Antibody Fv variants against UPF0434 protein Pcar_1262

The target is Pcar_1262, a small bacterial protein of the UPF0434 family. The site spans helices and loops, with hydrophobic side chains bordered by acidic ones. All structures and outcomes described here are computed predictions, not measurements.

Target sequence: MAISQELLEILACPQCKGAVRQVEAPESLICDRCCLKYPVEDGIPVMLVEEAQPLEDCDKVENPR

Starting Fv: VH: QLQLQESGPGLVKPSETLTLTCTVSGGSVSDKDAVWVWIRQPPGKGLEWIGHIFYDGSANYNPSLKSRVTVSVDTSKNQFSLKLNSVAATDTALYYCARQNLILTPNYEDIWGQGTLVTVSS VL: QSALTQPASVSGSPGQSITISCTGTSSDVGRYNYISWYQQHPGKAPELMIYKVRYRPSGVSDRFSGSKSGNTASLTISGLQAEDEADYYCSSGFFSTDMVFGGGTKLTVL

The two are predicted to dock like this:
């Protein structure tokens, strides 16, 4: 079951309470502010920091030069 | 705050159809992050999941009951319901409705009704 | 009959720690981390104590903790109190899989 737009609007990063964005392949939810990727397991958002994967270049506007 | 109240007959004859209704107050059965659940507990025994339904009408059922059970939502009455066909004495149980949260968060919790006893007897 | 095995009863004295086991198979408890624990006092509805193996809902005492190793999940209650006397059920599964409960464990506080 894919995450609906209505569900996306109420999702928040459990660490900073900011918005998250959906990515596909694999389905995940990213908090750009915290640089965390939260899993989506069988259509279930897992908004638990300890389950998140750190991202390396989350705080960049674009690749640094 | 969100409350769930089961209602329905306390006594049902064998082979008949059991229909139970759960009335939701302080919230909406149309909430996108809700899963509406039926669980039962035979007297002196453990818990048994019956099935659940999402806001979009999709449902999953316990394989042992799947041929006899239907769960449905009535948004106009803010209710969801259980229909169990062809009941037998083994369907005598305390029936609970519950709301589970579709999203796993640090503040996750479920909300249960108080339960309603259904006895299947001639 | 449940697919998850729990001891029928466990006992302990106030202040002790006790552990309740929940044993499944490599296809449920060993495969998924959708393990929950419920507390049920007589005449009351079950209350969620632990979800996703080890997380506590808001308002649940940190005396309750959960873990999993192989095909066995465990609920540990530290600093045992009289109010902890209840039935405890584990469950495996979540929305996209069938939910299964353990047979229940009666905890007696001596």
């Amino acid at each position: 079951m894919a995450i609906s737009q209505e569900l996306l609007e109420i999702l928040a990063c459990p660490q900073c309470k900011g918005a998250v964005r959906q990515v596909e392949a694999p389905e995940s939810l990213i908090c750009d502010r915290c640089c965390l990727k939260y899993p989506v397991e069988d259509g279930i958002p897992v908004m638990l920091v300890e389950e998140a994967q750190p991202l390396e270049d989350c705080d960049k506007v674009e690749n640094p030069r | 705050q969100l409350q769930l109240q089961e209602s329905g007959p306390g006594l049902v004859k064998p082979s008949e159809t059991l229909t139970l209704t759960c009335t939701v107050s302080g919230g909406s059965v149309s909430d996108k992050d809700a899963v509406w659940v039926w669980i039962r507990q035979p007297p002196g025994k453990g818990l048994e999941w019956i099935g659940h339904i999402f806001y979009d009408g999709s449902a999953n059922y316990n394989p042992s009951l799947k041929s006899r059970v239907t769960v449905s939502v009535d948004t106009s009455k803010n209710q969801f319901s259980l229909k169990l066909n062809s009941v037998a004495a083994t369907d005598t149980a305390l029936y609970y409705c519950a709301r589970q949260n579709l999203i796993l968060t640090p503040n996750y919790e479920d909300i249960w009704g108080q339960g309603t006893l259904v006895t299947v007897s001639s | 009959q449940s697919a998850l095995t729990q001891p029928a009863s466990v006992s302990g004295s106030p202040g002790q720690s006790i552990t309740i086991s929940c044993t499944g198979t490599s296809s449920d408890v060993g495969r998924y981390n959708y393990i929950s624990w419920y507390q049920q006092h007589p005449g009351k509805a079950p209350e969620l104590m632990i979800y996703k193996v080890r997380y506590r809902p808001s308002g649940v005492s940190d005396r309750f903790s959960g873990s999993k190793s192989g095909n066995t999940a465990s609920l540990t209650i530290s600093g045992l109190q009289a109010e902890d006397e209840a039935d405890y059920y584990c469950s495996s599964g979540f929305f996209s899989t069938d939910m299964v409960f353990g047979g229940g464990t009666k905890l007696t506080v001596l």

Binder residues are marked HC (heavy chain) or LC (light chain) and numbered sequentially along each chain. In the starting design, the first baseline, HC I103 lies against target L7, I10, L11, P45 and M47, while LC K52 forms a salt bridge with target E41.

The first candidate carries LC Y34P in CDR-L1, where the tyrosine hydrogen-bonds to target E41 and rests on target I44. Put simply, the replacement is predicted to make the binder stick far less tightly. No reliable pose emerges. Proline probably cannot cover the isoleucine as a large ring does, and it may distort the loop.

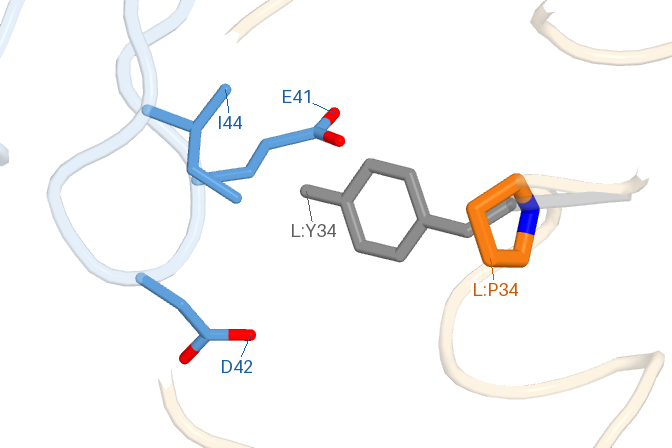
LC Y34P overlaid on the baseline pose near target E41, D42 and I44, with the old side chain gray, the new one orange and target residues blue. Only one of the repeated predictions is pictured each time, with dashes for its possible hydrogen bonds; the description keeps to bonds found in a majority of the models.

HC P106W replaces a CDR-H3 proline that touches target P14 and L48. In terms of predicted binding, it is a step backward from the baseline. The binder's placement is uncertain, and tryptophan may be too bulky or may fail to hold the loop's shape.

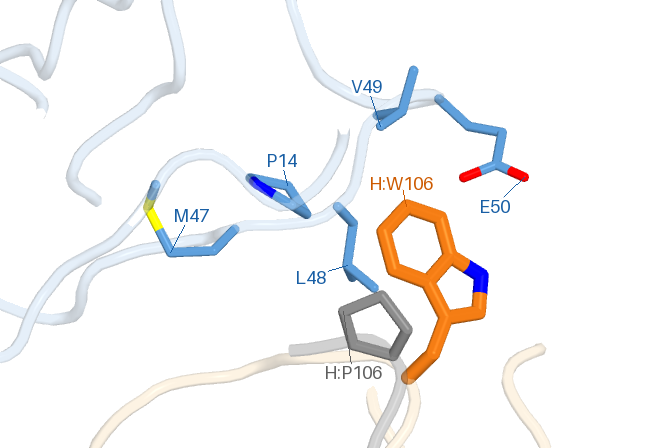
HC P106W with target P14, M47, L48, V49 and E50.

LC F95E alters a CDR-L3 phenylalanine lying against target I44. For this candidate, the modelled association is strongly disfavored relative to the baseline. No clear pose results, plausibly because a carboxylate suits neither the isoleucine nor nearby target D42.

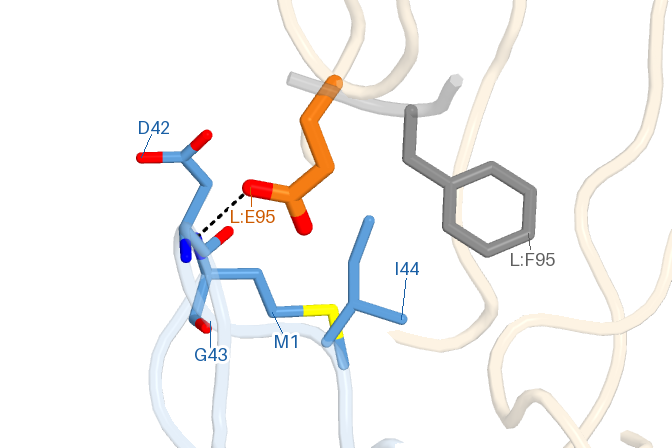
LC F95E with target M1, D42, G43 and I44.

LC Y55R exchanges a CDR-L2 tyrosine that contacts target L48 and hydrogen-bonds to target E51. Compared with the baseline, it is predicted to reduce affinity sharply. Its contacts cannot be assigned, but a complementary charge apparently does not substitute for the tyrosine's ring and hydroxyl.

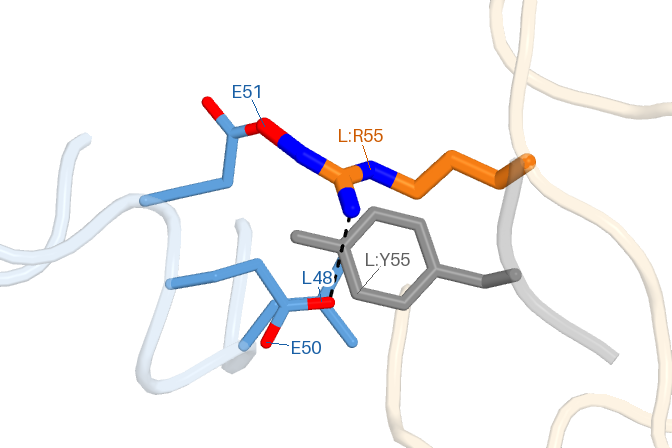
LC Y55R with target L48, E50 and E51.

LC F95Y adds a hydroxyl to the ring that meets target I44. The binder is expected to stick more tightly, and this candidate becomes the baseline. Tyrosine keeps that contact and also reaches target M1, so broader packing may account for the gain.

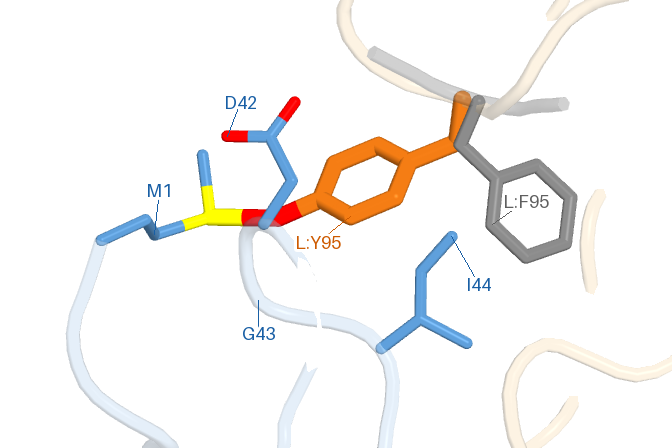
LC F95Y with target M1, D42, G43 and I44.

LC F94D replaces the neighboring phenylalanine, which sits against target D42 and I44. For computed binding, this is a large step backward. The complex has no dependable pose, and repulsion between the new aspartate and target D42 is a likely cause.

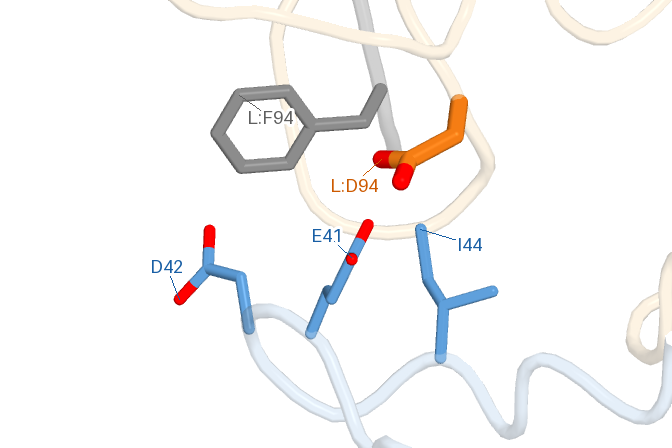
LC F94D overlaid on the baseline pose, with target E41, D42 and I44.

HC L102I moves the branch point of a CDR-H3 side chain touching target L7. The predicted association is favored over the baseline, and the replacement is kept alongside LC F95Y. Isoleucine still meets target L7. Elsewhere, target D42 gains packing from LC Y32 and hydrogen bonds from LC Y34 and LC S96, while HC Y55 loses its hydrogen bond to target S4. The benefit may therefore be indirect, through a small shift in how the Fv sits.

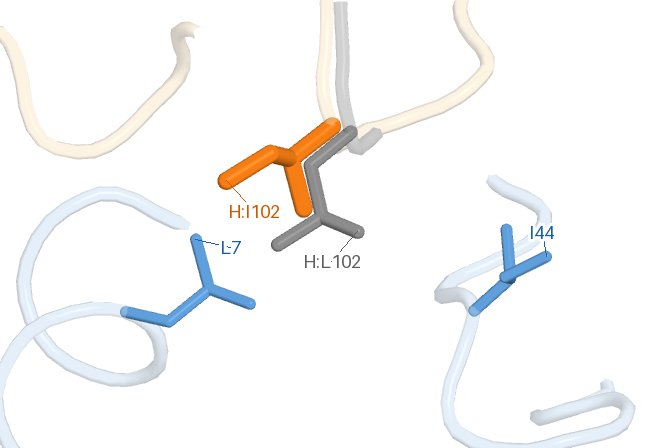
HC L102I with target L7 and I44.

The next candidate combines HC I102L with LC Y55A/T97R. Beforehand, HC I102 touches target L7, LC Y55 engages target L48, E50 and E51, and LC T97 meets target D42. The combination is predicted to reduce affinity greatly and yields no trustworthy pose. Reverting the isoleucine and removing the tyrosine ring could both contribute, but the effects cannot be separated.

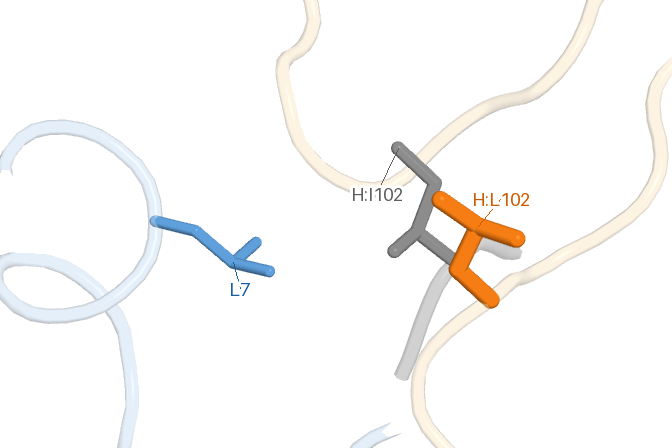
HC I102L overlaid on the baseline pose, with target L7.

HC L104G/T105S comes with LC Y95L. HC L104 covers target I44 and V46 and pairs its backbone with those of target P45 and M47. HC T105 only grazes target M47 and L48, and LC Y95 rests on target I44. In short, this binder is predicted to hold on far less tightly. It adopts a different pose, with HC G104 bonded to the backbone of target D32, HC S105 brushing target R65 and LC L95 against target C34. Glycine may loosen the CDR-H3 anchor, although no replacement is isolated here.

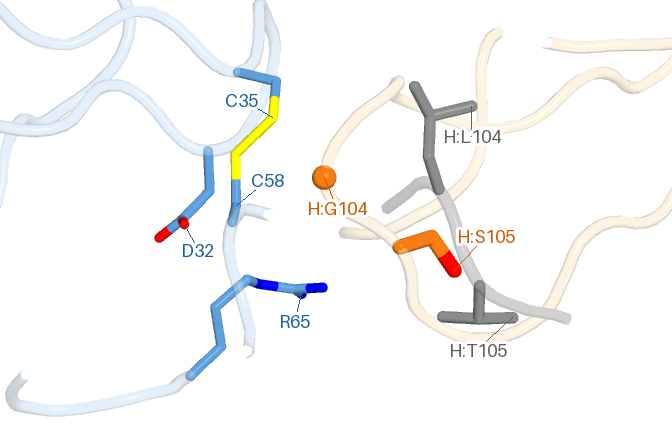
HC L104G/T105S with the baseline binder overlaid on the candidate's pose, near target D32, C35, C58 and R65.

LC Y34K/Y55Q/S96N alters all three light-chain loops. LC Y34 hydrogen-bonds to target D42 and the backbone of target E41, LC S96 bonds to the backbone of target D42, and both touch target I44. LC Y55 engages target L48, E50 and E51. In predicted binding, the set falls far behind the baseline. No pose is well defined, and the loss of both aromatic rings plausibly outweighs any attraction from the lysine.

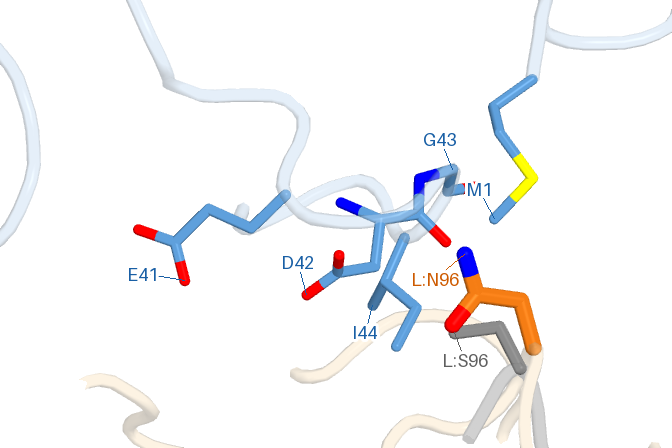
LC S96N overlaid on the baseline pose, with target M1, E41, D42 and I44.

HC Y55D is paired with LC Y34D/F94I. The heavy-chain tyrosine, in CDR-H2, hydrogen-bonds to target E6. Both light-chain rings contact target I44, and LC Y34 also bonds to target E41 and D42. The computed association is heavily disfavored relative to the baseline. The new contacts are unresolved, but the added aspartates would face acidic target residues and probably repel them.

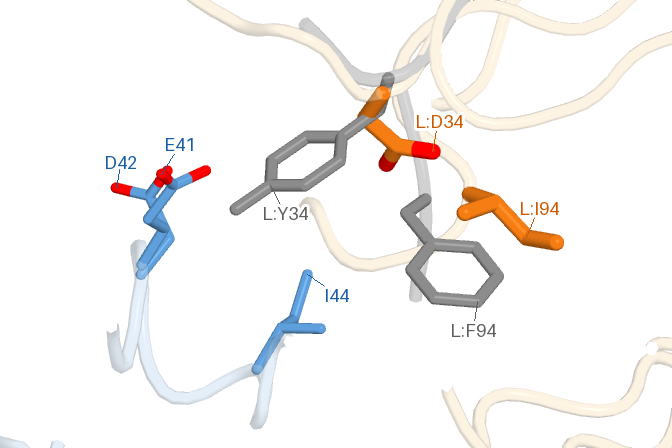
LC Y34D/F94I overlaid on the baseline pose, with target E41, D42 and I44.

HC I102Y/T105S with LC Y34R changes, respectively, the contact with target L7, the glancing one with target M47 and L48, and the ring beside target E41, D42 and I44. Compared with the baseline, affinity is expected to drop steeply. The binder cannot be placed with confidence. Crowding at HC 102 or loss of the ring at LC 34 could be responsible.

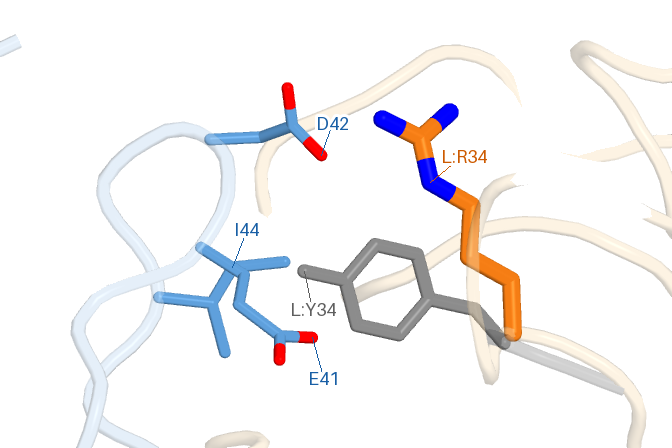
LC Y34R overlaid on the baseline pose, with target E41, D42 and I44.

LC T97E replaces the CDR-L3 threonine that meets target D42. Put simply, the modelled binder sticks less tightly. Glutamate makes no lasting target contact, and target D42 loses its packing with LC Y32 and its hydrogen bonds with LC Y34 and LC S96. Like charges probably push these loops apart.

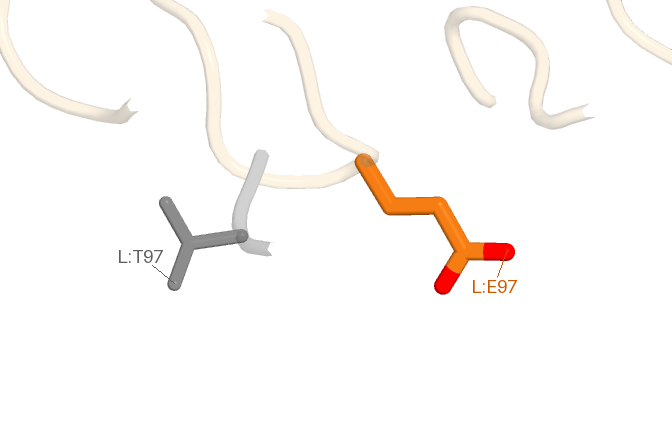
LC T97E with the baseline binder overlaid on the candidate's pose, and no target residue near enough to draw.

LC Y32F removes the hydroxyl from a CDR-L1 tyrosine lying against target D42. In terms of predicted binding, it is a major setback. Phenylalanine has no stable contact with the target, and LC Y34 loses its hydrogen bonds to target E41 and D42, although LC K52 gains a salt bridge with target E51. The hydroxyl may help seat the loop, but the contacts do not fully explain so large a loss.

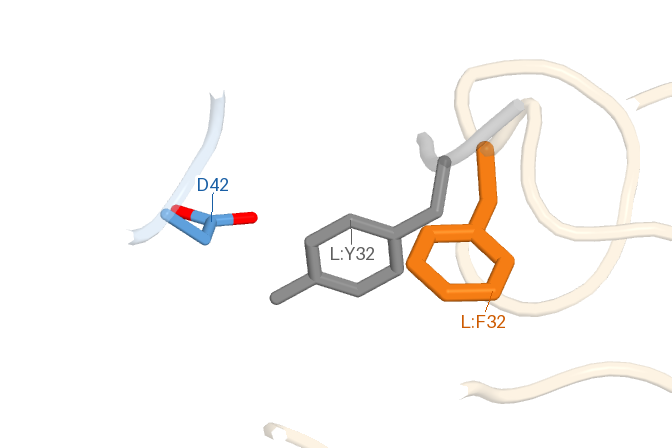
LC Y32F with target D42.

LC Y55M replaces the tyrosine that lies over target L48 and E50 and hydrogen-bonds to target E51. The predicted association is strongly disfavored relative to the baseline. Methionine retains the packing but not the hydrogen bond, suggesting that the hydroxyl, perhaps with the rigid ring, matters here.

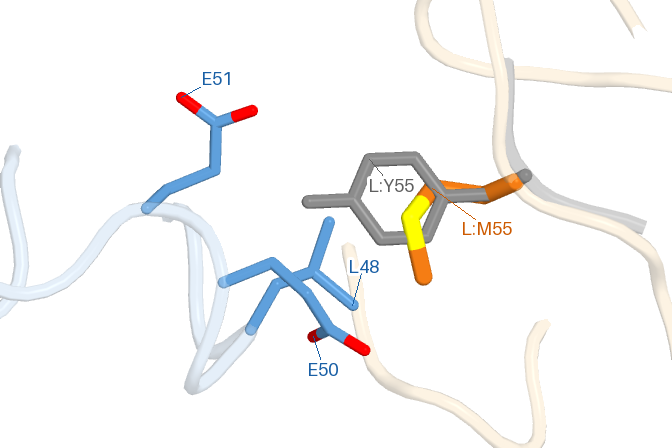
LC Y55M with target L48, E50 and E51.

LC Y34F/F94N/Y95F changes rings that all touch target I44, with LC Y34 also hydrogen-bonding to target E41 and D42. Compared with the baseline, the set is predicted to enhance affinity, and it is adopted. All three new residues contact target I44. LC F34 also lies against target E41, and LC N94 hydrogen-bonds to target D42. Elsewhere, LC Y55 gains packing with target E51, while HC I103 parts from target M47 and LC S96 from target I44. A neutral amide may complement the target's aspartate where another carboxylate would repel it, but the gain belongs to the set as a whole.

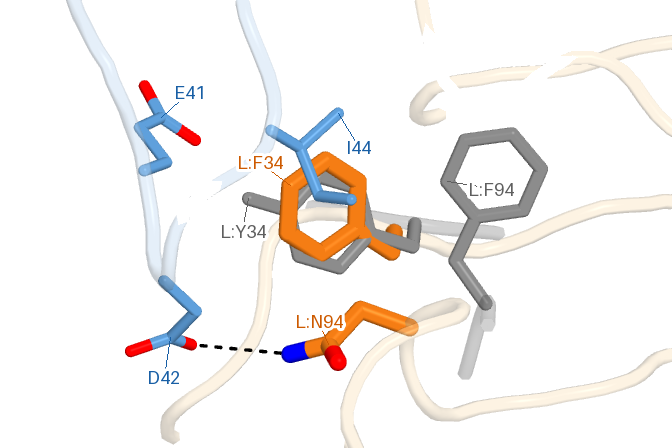
LC Y34F/F94N with target E41, D42 and I44.

This last candidate is the best overall and is predicted to bind far better than the start, with moderate confidence in its interface. It carries HC L102I and LC Y34F/F94N, with LC 95 back at phenylalanine.

Final Fv: VH: QLQLQESGPGLVKPSETLTLTCTVSGGSVSDKDAVWVWIRQPPGKGLEWIGHIFYDGSANYNPSLKSRVTVSVDTSKNQFSLKLNSVAATDTALYYCARQNIILTPNYEDIWGQGTLVTVSS VL: QSALTQPASVSGSPGQSITISCTGTSSDVGRYNFISWYQQHPGKAPELMIYKVRYRPSGVSDRFSGSKSGNTASLTISGLQAEDEADYYCSSGNFSTDMVFGGGTKLTVL

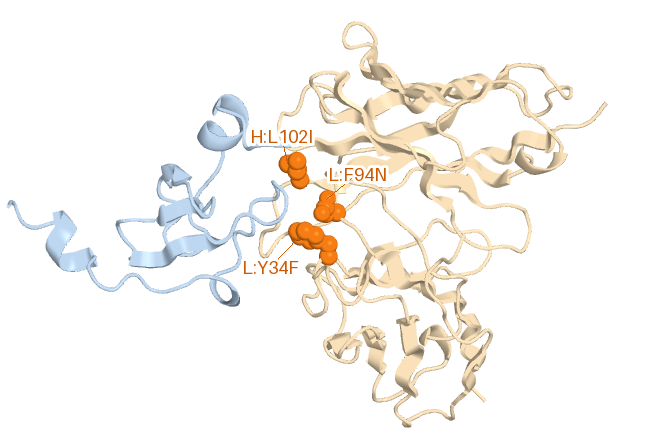
The final complex, with the target pale blue, the binder pale orange and side chains that differ from the start as orange spheres.

Against this target, the predictions favor a hydrophobic CDR-H3, with HC I102 and HC I103 on the helix bearing target L7, HC L104 paired with the backbone of target P45 and M47, and proline at HC 106. Around target I44, they favor phenylalanine or tyrosine at LC 34 and LC 95, with neutral hydrogen-bond donors such as LC N94 and LC S96 facing target D42. Tyrosine is preferred at LC 32 and LC 55. In the final model, LC K52 pairs with target E41 and LC R54 with target E50 and E51, yet every candidate that trades an interface ring for a basic residue fares poorly. The predictions also argue against acidic side chains in CDR-L3 near target D42, and against replacements likely to reshape the contacting loops.